# Mutating an antibody Fv against Nocardia HspQ

The target was heat shock protein HspQ from Nocardia: MTEAKFAVGDRVRHVSIGRHGVVVAVDTEYSPAHDENDLSLNPSVRDSPWYRVTLEDENGQPVETYLSESQIDSE

The starting antibody Fv was: VH: EVQLVQSGAEVKKPGESLKISCKGSGYSFFRLLIGWVRQMPGKGLEWMGIIRIENGRTRYSPSFQGQVTISADKSITTAYLQWSSLKASDTAMYYCARYLGLIPLAYWGQGTLVTVSS VL: DIVMTQTPLSSPVTLGQPASISCRSSQSLEDRSGYLYLSWLQQRPGQPPRLLIYDANKRFSGVPDRFSGSGAGTDFTLKISRVEAEDVGVYYCMQTFQGPLTFGGGTKVEIK

Folding the sequences together gives this model.
């Protein structure tokens, strides 16, 4: 059982994009409701924590994303 | 500003092939997921499938699996919808739509009208 | 496939009065965290669809606050608090809980 590193309200940074955001929900494992958005997912990551994170797009508008623990880091 | 621009209307005969396009404009920090939606004349909406432009991976609605091909050219940020042999029943408006993070079909192209008649 | 059933088929409304559209899904659209995977689209005559509401009750960017969504489980409602002339069109619910994405049959809103 993998404990989540981040909690709701934590400020985080997307490791690849560099954009900052806030955790708005935590799932202890991948939610299948997001399968349409995960066309590149490795099945082995489904048993780790996943997060809803509100990031800003290039226009400063909030966008909700679904990110694995390895895709985010402390701000 | 317009995010998705589709190719122009098409008039075709049964048995002809067709490839229509959906070009993303501008740049984005997020991965590009493009869905295709059919609207037959006077009818509702049908989700056909999705492609991730960056890697070309697709998922199709079971109703459209084997009926069309979805593809992409990432060098020009363009998705395609393709028929090898059109039928009269393919007459419809075809929309592409961009997923935005967790939000499916958040931004829509203007549509491409395909008319197939003998 | 999740079947989406919309009522009414047509909703004639007097300008400035409210409109209410119902959508029912054949199974729950709620995940274990309580999120609701339902969207509402507007299609004005001759135009592509436009996203109004996602996650059942969240207005998308640029959508006026006279549009609101509510519901839980299998029953969802879109409300327009004061219908304006530009609100004429067909409204669709769309489930985003599992693939394939599926739509309600549409509700035509028109001015009487």
């Amino acid at each position: 059982m993998t404990e989540a590193k981040f909690a709701v309200g934590d400020r985080v940074r997307h490791v690849s994009i560099g954009r900052h955001g806030v955790v708005v929900a935590v799932d202890t494992e991948y939610s299948p409701a997001h399968d349409e958005n995960d066309l590149s997912l490795n099945p082995s990551v489904r048993d780790s924590p996943w997060y809803r994170v509100t990031l800003e797009d290039e226009n400063g508008q909030p966008v909700e994303t679904y990110l694995s623990e390895s895709q985010i880091d402390s701000e | 500003e317009v995010q998705l621009v589709q190719s122009g209307a098409e008039v075709k005969k049964p048995g002809e092939s067709l490839k229509i396009s959906c070009k993303g404009s501008g740049y984005s920090f997020f991965r590009l997921l493009i869905g295709w939606v059919r609207q037959m004349p006077g009818k509702g909406l049908e989700w056909m499938g999705i492609i991730r432009i960056e890697n070309g991976r697709t998922r199709y609605s079971p109703s459209f699996q084997g009926q069309v091909t979805i593809s992409a050219d990432k060098s020009i940020t363009t998705a395609y919808l393709q028929w090898s042999s059109l039928k009269a029943s393919d007459t419809a408006m075809y929309y592409c739509a961009r997923y935005l993070g967790l939000i499916p079909l958040a931004y829509w192209g203007q549509g491409t009208l395909v008319t197939v008649s003998s | 496939d999740i079947v989406m059933t919309q009522t009414p088929l047509s909703s004639p409304v007097t300008l400035g009065q409210p409109a209410s559209i119902s959508c029912r899904s054949s199974q729950s659209l709620e995940d274990r965290s309580g999120y609701l995977y339902l969207s509402w689209l507007q299609q004005r005559p001759g135009q592509p669809p436009r996203l109004l509401i996602y996650d059942a009750n969240k207005r998308f960017s640029g959508v006026p606050d006279r549009f609101s969504g509510s519901g839980a489980g299998t029953d969802f409602t879109l409300k327009i608090s004061r219908v304006e002339a530009e609100d004429v069109g067909v409204y669709y619910c769309m489930q985003t809980f599992q693939g394939p994405l599926t739509f309600g049959g549409g509700t035509k809103v028109e001015i009487k």

Numbering is sequential along each chain. Antibody residues are marked VH or VL, and unmarked residues belong to HspQ.

The site was rich in acidic residues, including Asp27, Glu29, Glu36, Asp38, Asp57 and Glu64. Among them lay a hydrophobic patch around Ile17, Leu55 and Val63, and a surface formed by His34, Arg52, Thr65 and Tyr66.

All structures and binding outcomes here were predicted in silico, and none was measured. Each variant was built from and compared with the baseline, the best design up to that point.

## VH tyrosine 27 to phenylalanine, VL serine 33 to glycine

Predicted affinity was lower than for the starting design. Both mutations removed a hydroxyl: VL Ser33 had hydrogen-bonded to Asp27, while VH Tyr27 had only grazed Glu58. The lost bond may have mattered, but the variant could not be placed reliably on the target.

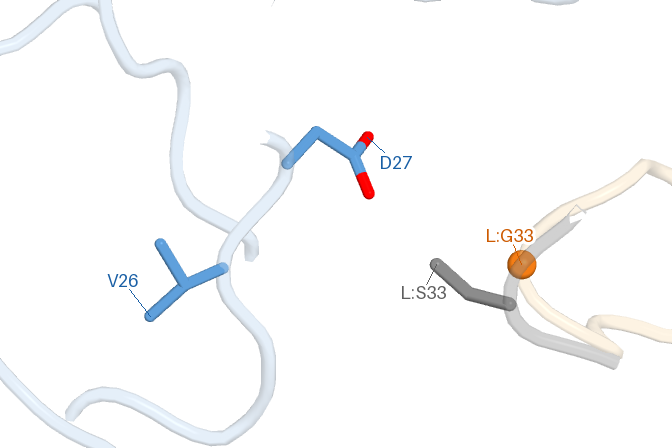
VL serine 33 to glycine near Val26 and Asp27, with the old side chain gray, the new one orange and target residues blue. In every panel, a dashed line is a polar contact in that particular model; the description keeps to bonds found in a majority of the models.

## VH leucine 102 to isoleucine, VL leucine 101 to arginine

This pair raised predicted affinity greatly and became the baseline. VL Leu101 had made no lasting contact, whereas arginine lay against Glu36, formed a salt bridge with it and hydrogen-bonded to Asn37. In CDR-H3, VH Ile102 kept leucine's packing against His34, Arg52 and Glu64 through Tyr66, along with its backbone hydrogen bond to Glu64.

Elsewhere, VH Tyr99 met Asn37, and hydrogen bonds joined VL Asp31 to Ser31 and VL Tyr54 to Glu64. A long, positive side chain reaching an acid offered a plausible explanation, although neither mutation was tested alone.

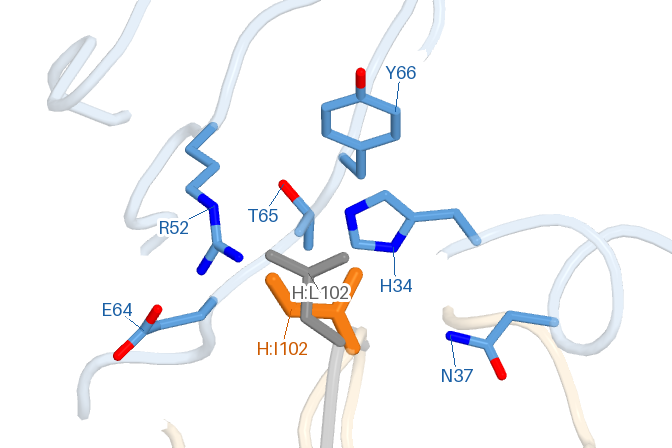
VH leucine 102 to isoleucine among His34, Arg52, Glu64, Thr65 and Tyr66.

## VL arginine 32 to asparagine, tyrosine 35 to isoleucine and arginine 101 to histidine

By the model, this variant was far less likely to bind. The replaced arginines had formed salt bridges with Glu29 and Glu36, and VL Tyr35 had rested on Ala25 and Arg52. Shorter, largely neutral residues probably could not supply those interactions, though no dependable structure emerged to show this.

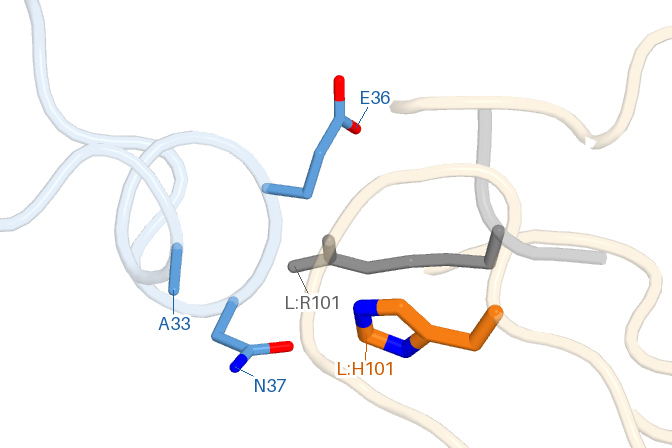
VL arginine 101 to histidine near Ala33, Glu36 and Asn37.

## VL tyrosine 54 to arginine and arginine 101 to tyrosine

Predicted affinity fell. At framework position VL 54, arginine replaced a hydrogen bond to Glu64 with a salt bridge. VL Tyr101 still touched Glu36 but lacked the charge pairing and the bond to Asn37, and VL Asp55 lost its bridge to Arg52. The gains apparently did not cover these losses.

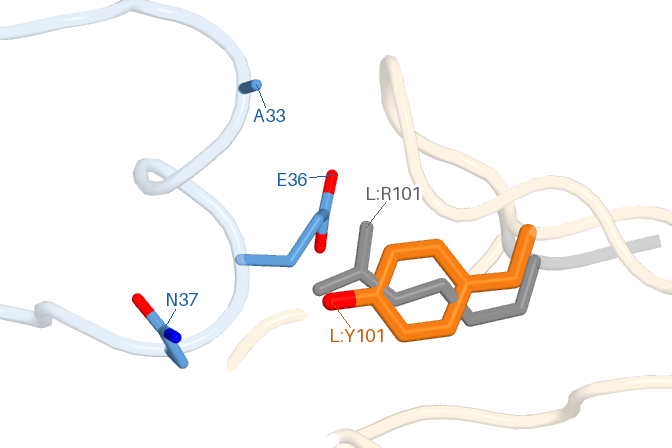
VL arginine 101 to tyrosine near Ala33, Glu36 and Asn37.

## VH arginine 31 to glycine, VL tyrosine 54 to lysine

Predicted affinity was essentially unchanged, so the baseline stayed. Glycine gave up the VH Arg31 salt bridge to Asp38. VL Lys54 gained a bridge to Glu64 as VL Lys58 lost its own, suggesting that one lysine merely took over from another.

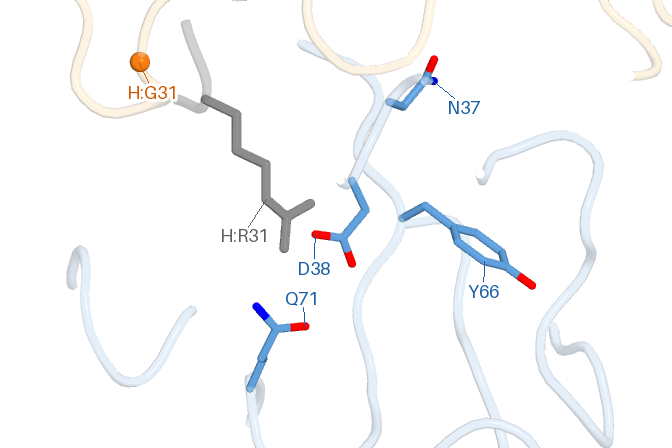
VH arginine 31 to glycine beside Asn37 and Asp38.

## VH phenylalanine 29 to lysine and arginine 52 to asparagine, VL tyrosine 54 to histidine

These mutations lowered predicted affinity sharply. VH Phe29 had covered Ile17 and Arg19, but lysine held neither, perhaps because a positive charge suits neither a hydrophobic nor a basic neighbor. VL His54 also let go of Glu64, while VH 52 remained at the fringe of the interface.

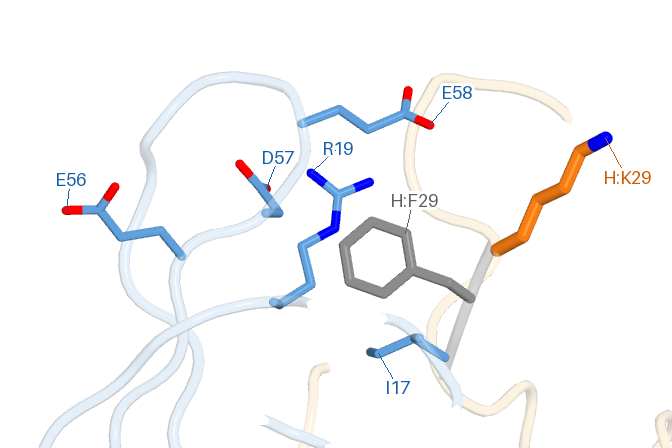
VH phenylalanine 29 to lysine near Ile17, Arg19 and Glu58.

## VH arginine 31 to glycine, VL arginine 32 to glutamate and tyrosine 54 to arginine

The model found this variant about as likely to bind as the baseline, which was retained. Salt bridges to Asp38 and Glu29 disappeared, and VL Glu32 sat near the like-charged Glu29. Its new hydrogen bond to Thr28, a VL Arg54 bridge to Glu64 and extra VH packing on Leu39 may have compensated.

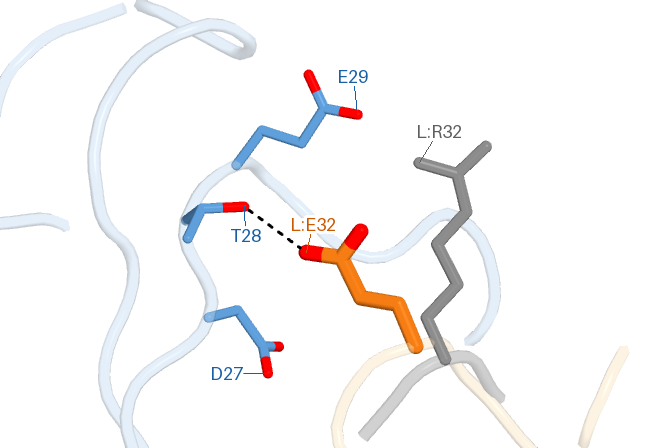
VL arginine 32 to glutamate beside Asp27, Thr28 and Glu29.

## VH isoleucine 50 to methionine and leucine 100 to arginine, VL leucine 36 to asparagine

Predicted affinity was higher, and all three mutations entered the baseline. VH Leu100 had touched only Val63. Arginine preserved that contact while adding a salt bridge to Asp57 and a hydrogen bond to the Pro62 backbone. Its hydrocarbon stem can pack much as leucine does, leaving the charged tip free for polar partners.

VH Met50 lay against Glu36 as isoleucine had, and VL 36 had no stable contact before or after. The contacts thus pointed to VH Arg100, although its effect was not isolated.

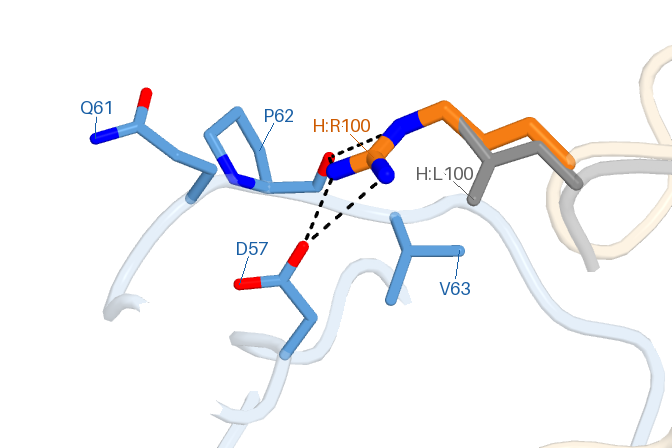
VH leucine 100 to arginine near Asp57, Pro62 and Val63.

## VH phenylalanine 29 to tyrosine and leucine 33 to tyrosine, VL tyrosine 37 to glutamine

Binding became less likely, by the model. The new tyrosines kept the old packing and added hydrogen bonds to Arg19 and the Asn37 backbone. VL Gln37, however, lost tyrosine's bonds to His34 and Arg52, which may have been worth more than those gained.

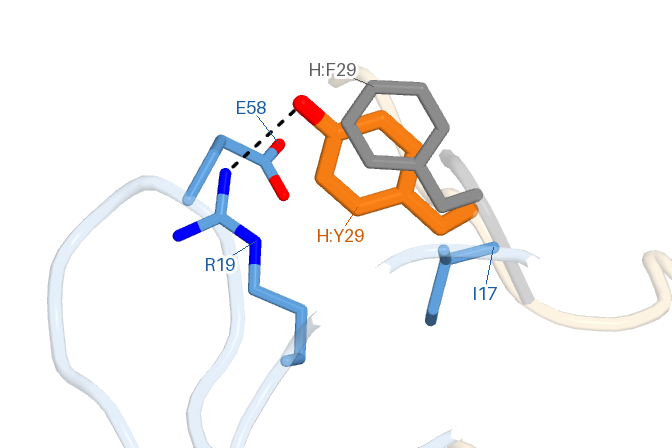
VH phenylalanine 29 to tyrosine near Ile17, Arg19 and Glu58.

## VH glycine 101 to tyrosine, VL aspartate 55 to glutamate

The result was lower predicted affinity. Where glycine had scarcely met the target, VH Tyr101 reached Asp57, Glu58, Val63 and Thr65. Yet VH Arg100 lost Pro62 and Val63, and VH Ile102 lost Arg52, suggesting that the ring crowded its neighbors. VL Glu55 kept aspartate's bridge to Arg52.

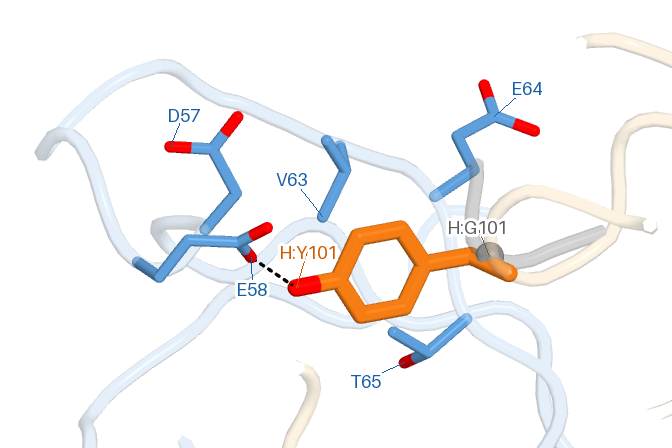
VH glycine 101 to tyrosine among Asp57, Glu58, Val63 and Thr65.

## VH serine 28 to aspartate and arginine 59 to glycine

This variant had lower predicted affinity. VH Asp28 put a negative charge beside Glu58, where serine had made a hydrogen bond, and VH Gly59 gave up a salt bridge to Glu36. Both mutations plausibly worsened the charge match with this acidic site.

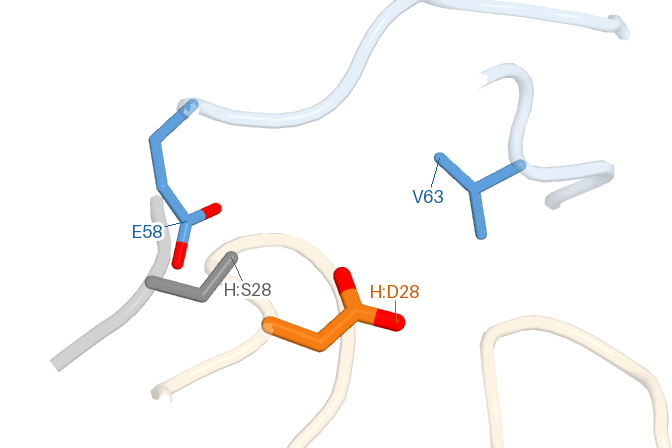
VH serine 28 to aspartate near Glu58 and Val63.

## VH leucine 33 to arginine and threonine 58 to proline, VL tyrosine 54 to glutamate

The model rated binding less likely. VH Arg33 traded packing on Asn37 for an Asp35 salt bridge and a bond to the His34 backbone. VL Glu54 lost Glu64, possibly through repulsion, and VH 58 stayed out of contact. The Fv also shifted on the target, making individual effects hard to separate.

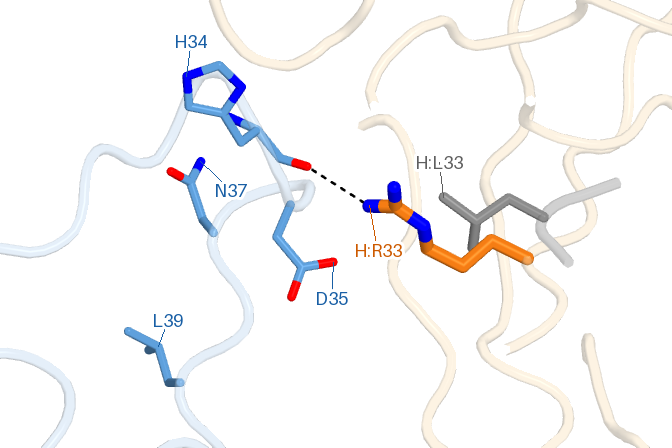
VH leucine 33 to arginine near His34, Asp35 and Asn37.

## VH arginine 100 to methionine, VL serine 33 to histidine

Predicted affinity dropped. VH Met100 retained Val63 but lost the polar links to Asp57 and Pro62. VL His33 kept the Asp27 bond and added contacts with Ala25 and Val26, so the missing arginine tip seemed the likelier cause.

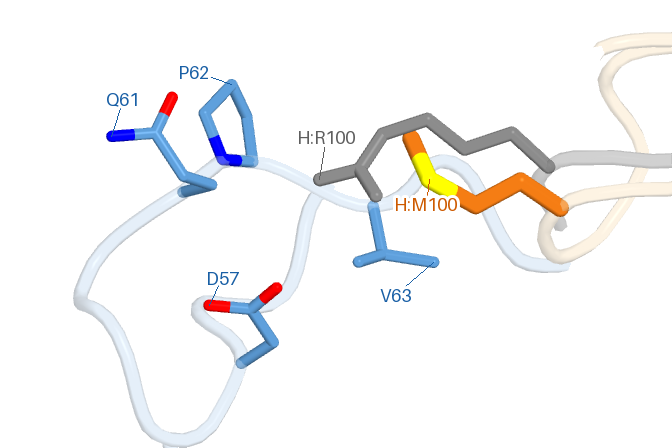
VH arginine 100 to methionine near Asp57, Pro62 and Val63.

## VH serine 28 to histidine, tyrosine 99 to leucine and isoleucine 102 to serine

A large fall in predicted affinity followed. VH Ser102 kept the backbone bond to Glu64 but packed only against Thr65, probably being too small and polar to replace isoleucine. VH His28 also lost the Glu58 hydrogen bond, while VH Leu99 still met Asn37.

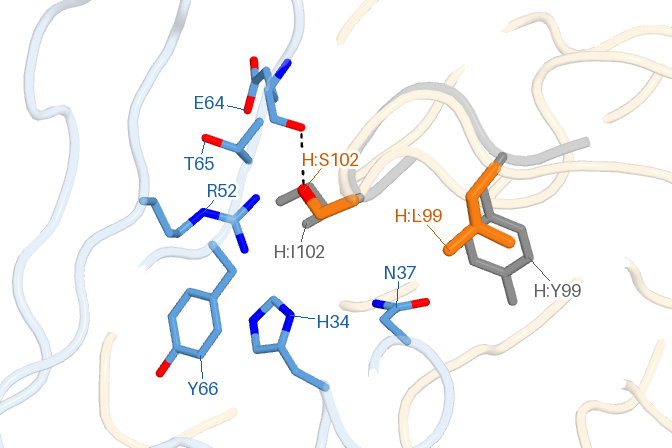
VH isoleucine 102 to serine and tyrosine 99 to leucine near His34, Asn37, Arg52, Glu64 and Thr65.

## VH arginine 31 to glutamate, VL lysine 58 to arginine and arginine 101 to tyrosine

This combination was less likely to bind, by the model. VH Glu31 lost Asn37 and Asp38, and VL Tyr101 lost its predecessor's bond to Asn37. VL Arg58 preserved the Glu64 bridge. Removing positive charge around Glu36 and Asp38 may have explained the decline.

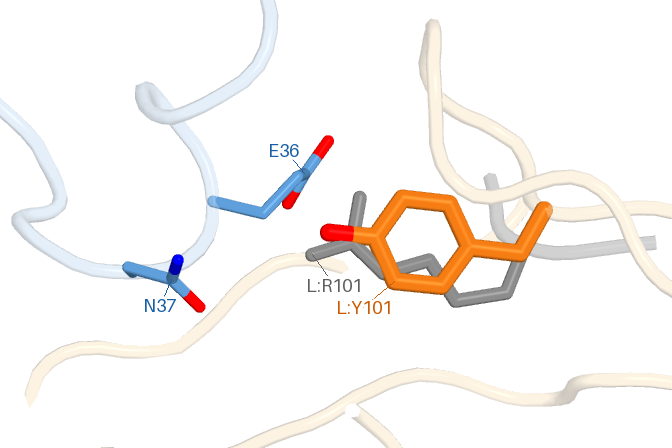
VL arginine 101 to tyrosine beside Glu36 and Asn37.

## VH arginine 57 to asparagine and isoleucine 102 to asparagine

Modelled affinity was lower. VH Asn102 added hydrogen bonds along the strand from Glu64 to Tyr66 but no longer packed against Arg52 or Tyr66. VH Asn57 kept Leu39 and lost Ser40. Because polar groups must shed water to bind, the new bonds may have repaid little of the lost packing.

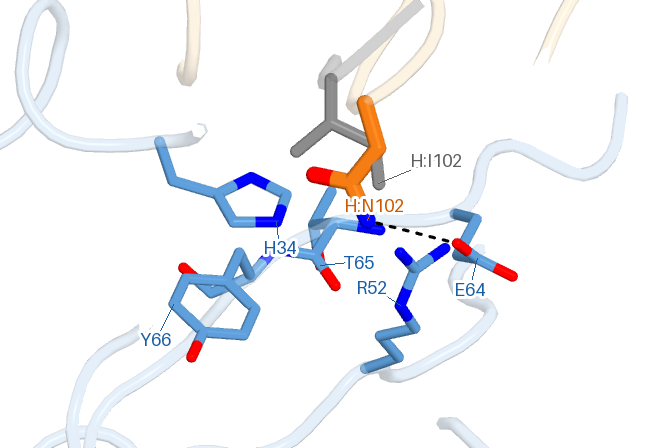
VH isoleucine 102 to asparagine among His34, Arg52, Glu64, Thr65 and Tyr66.

## VL tyrosine 54 to glycine and glycine 99 to serine

The pair reduced predicted affinity. Glycine at VL 54 removed both the packing and the hydrogen bond to Glu64, whereas VL 99 only brushed Glu36 before and after. Losing the framework contact was the more apparent explanation.

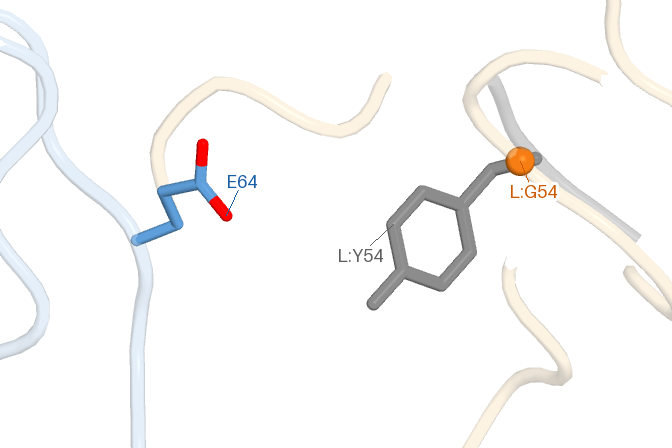
VL tyrosine 54 to glycine beside Glu64.

## VH arginine 31 to asparagine, VL arginine 32 to asparagine and arginine 101 to tyrosine

The model judged this variant far less likely to bind. The asparagines lost the salt bridges to Asp38 and Glu29, and VL Tyr101 bonded to Asn37 but left Glu36. Arginines at VH 31 and VL 32 had been replaced earlier without net cost, so the combined loss of positive charge probably mattered more than either bridge.

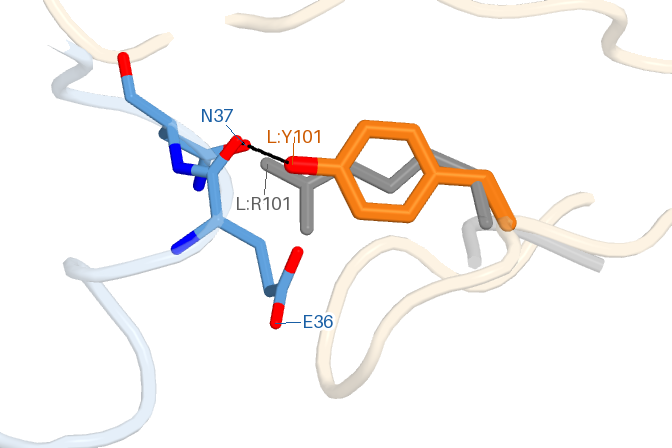
VL arginine 101 to tyrosine near Glu36 and Asn37.

## The final design

The best design combined VH isoleucine 50 to methionine, leucine 100 to arginine and leucine 102 to isoleucine with VL leucine 36 to asparagine and leucine 101 to arginine. Its predicted affinity was far higher than at the start, and its interface was modelled with moderate confidence.

Its sequence was: VH: EVQLVQSGAEVKKPGESLKISCKGSGYSFFRLLIGWVRQMPGKGLEWMGMIRIENGRTRYSPSFQGQVTISADKSITTAYLQWSSLKASDTAMYYCARYRGIIPLAYWGQGTLVTVSS VL: DIVMTQTPLSSPVTLGQPASISCRSSQSLEDRSGYNYLSWLQQRPGQPPRLLIYDANKRFSGVPDRFSGSGAGTDFTLKISRVEAEDVGVYYCMQTFQGPRTFGGGTKVEIK

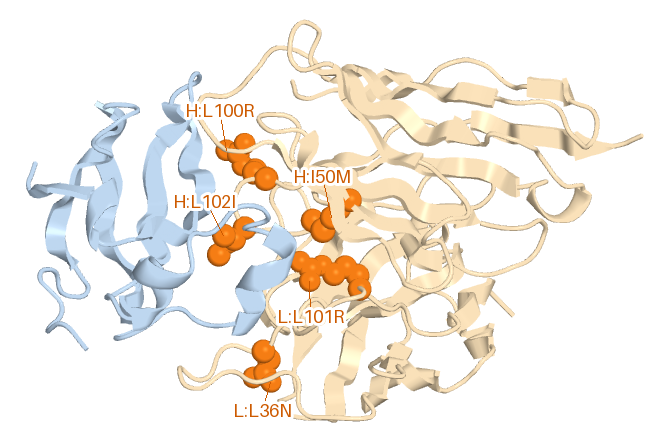
The final complex, with HspQ pale blue, the Fv pale orange and side chains that differ from the start as orange spheres.

## What HspQ wants from a binder

The predictions favored hydrophobic packing flanked by well-placed positive charges. Isoleucine at VH 102 covered the surface around His34, Arg52 and Tyr66, while VH Phe29 and the never-mutated VH Phe30 lay over the Ile17 patch. Arginine was preferred at VH 100, facing Asp57, and at VL 101, facing Glu36 and Asn37. Tyrosine suited VL 37, and VL 54 appeared to need a side chain that engaged Glu64, whether tyrosine, lysine or arginine.

Because mutations came in groups, these preferences remained inferences. The predictions argued against small or polar residues at VH 102, bulk at VH 101, lysine at VH 29, acids at VH 28 or VL 54, and trading established contacts for extra hydrogen bonds.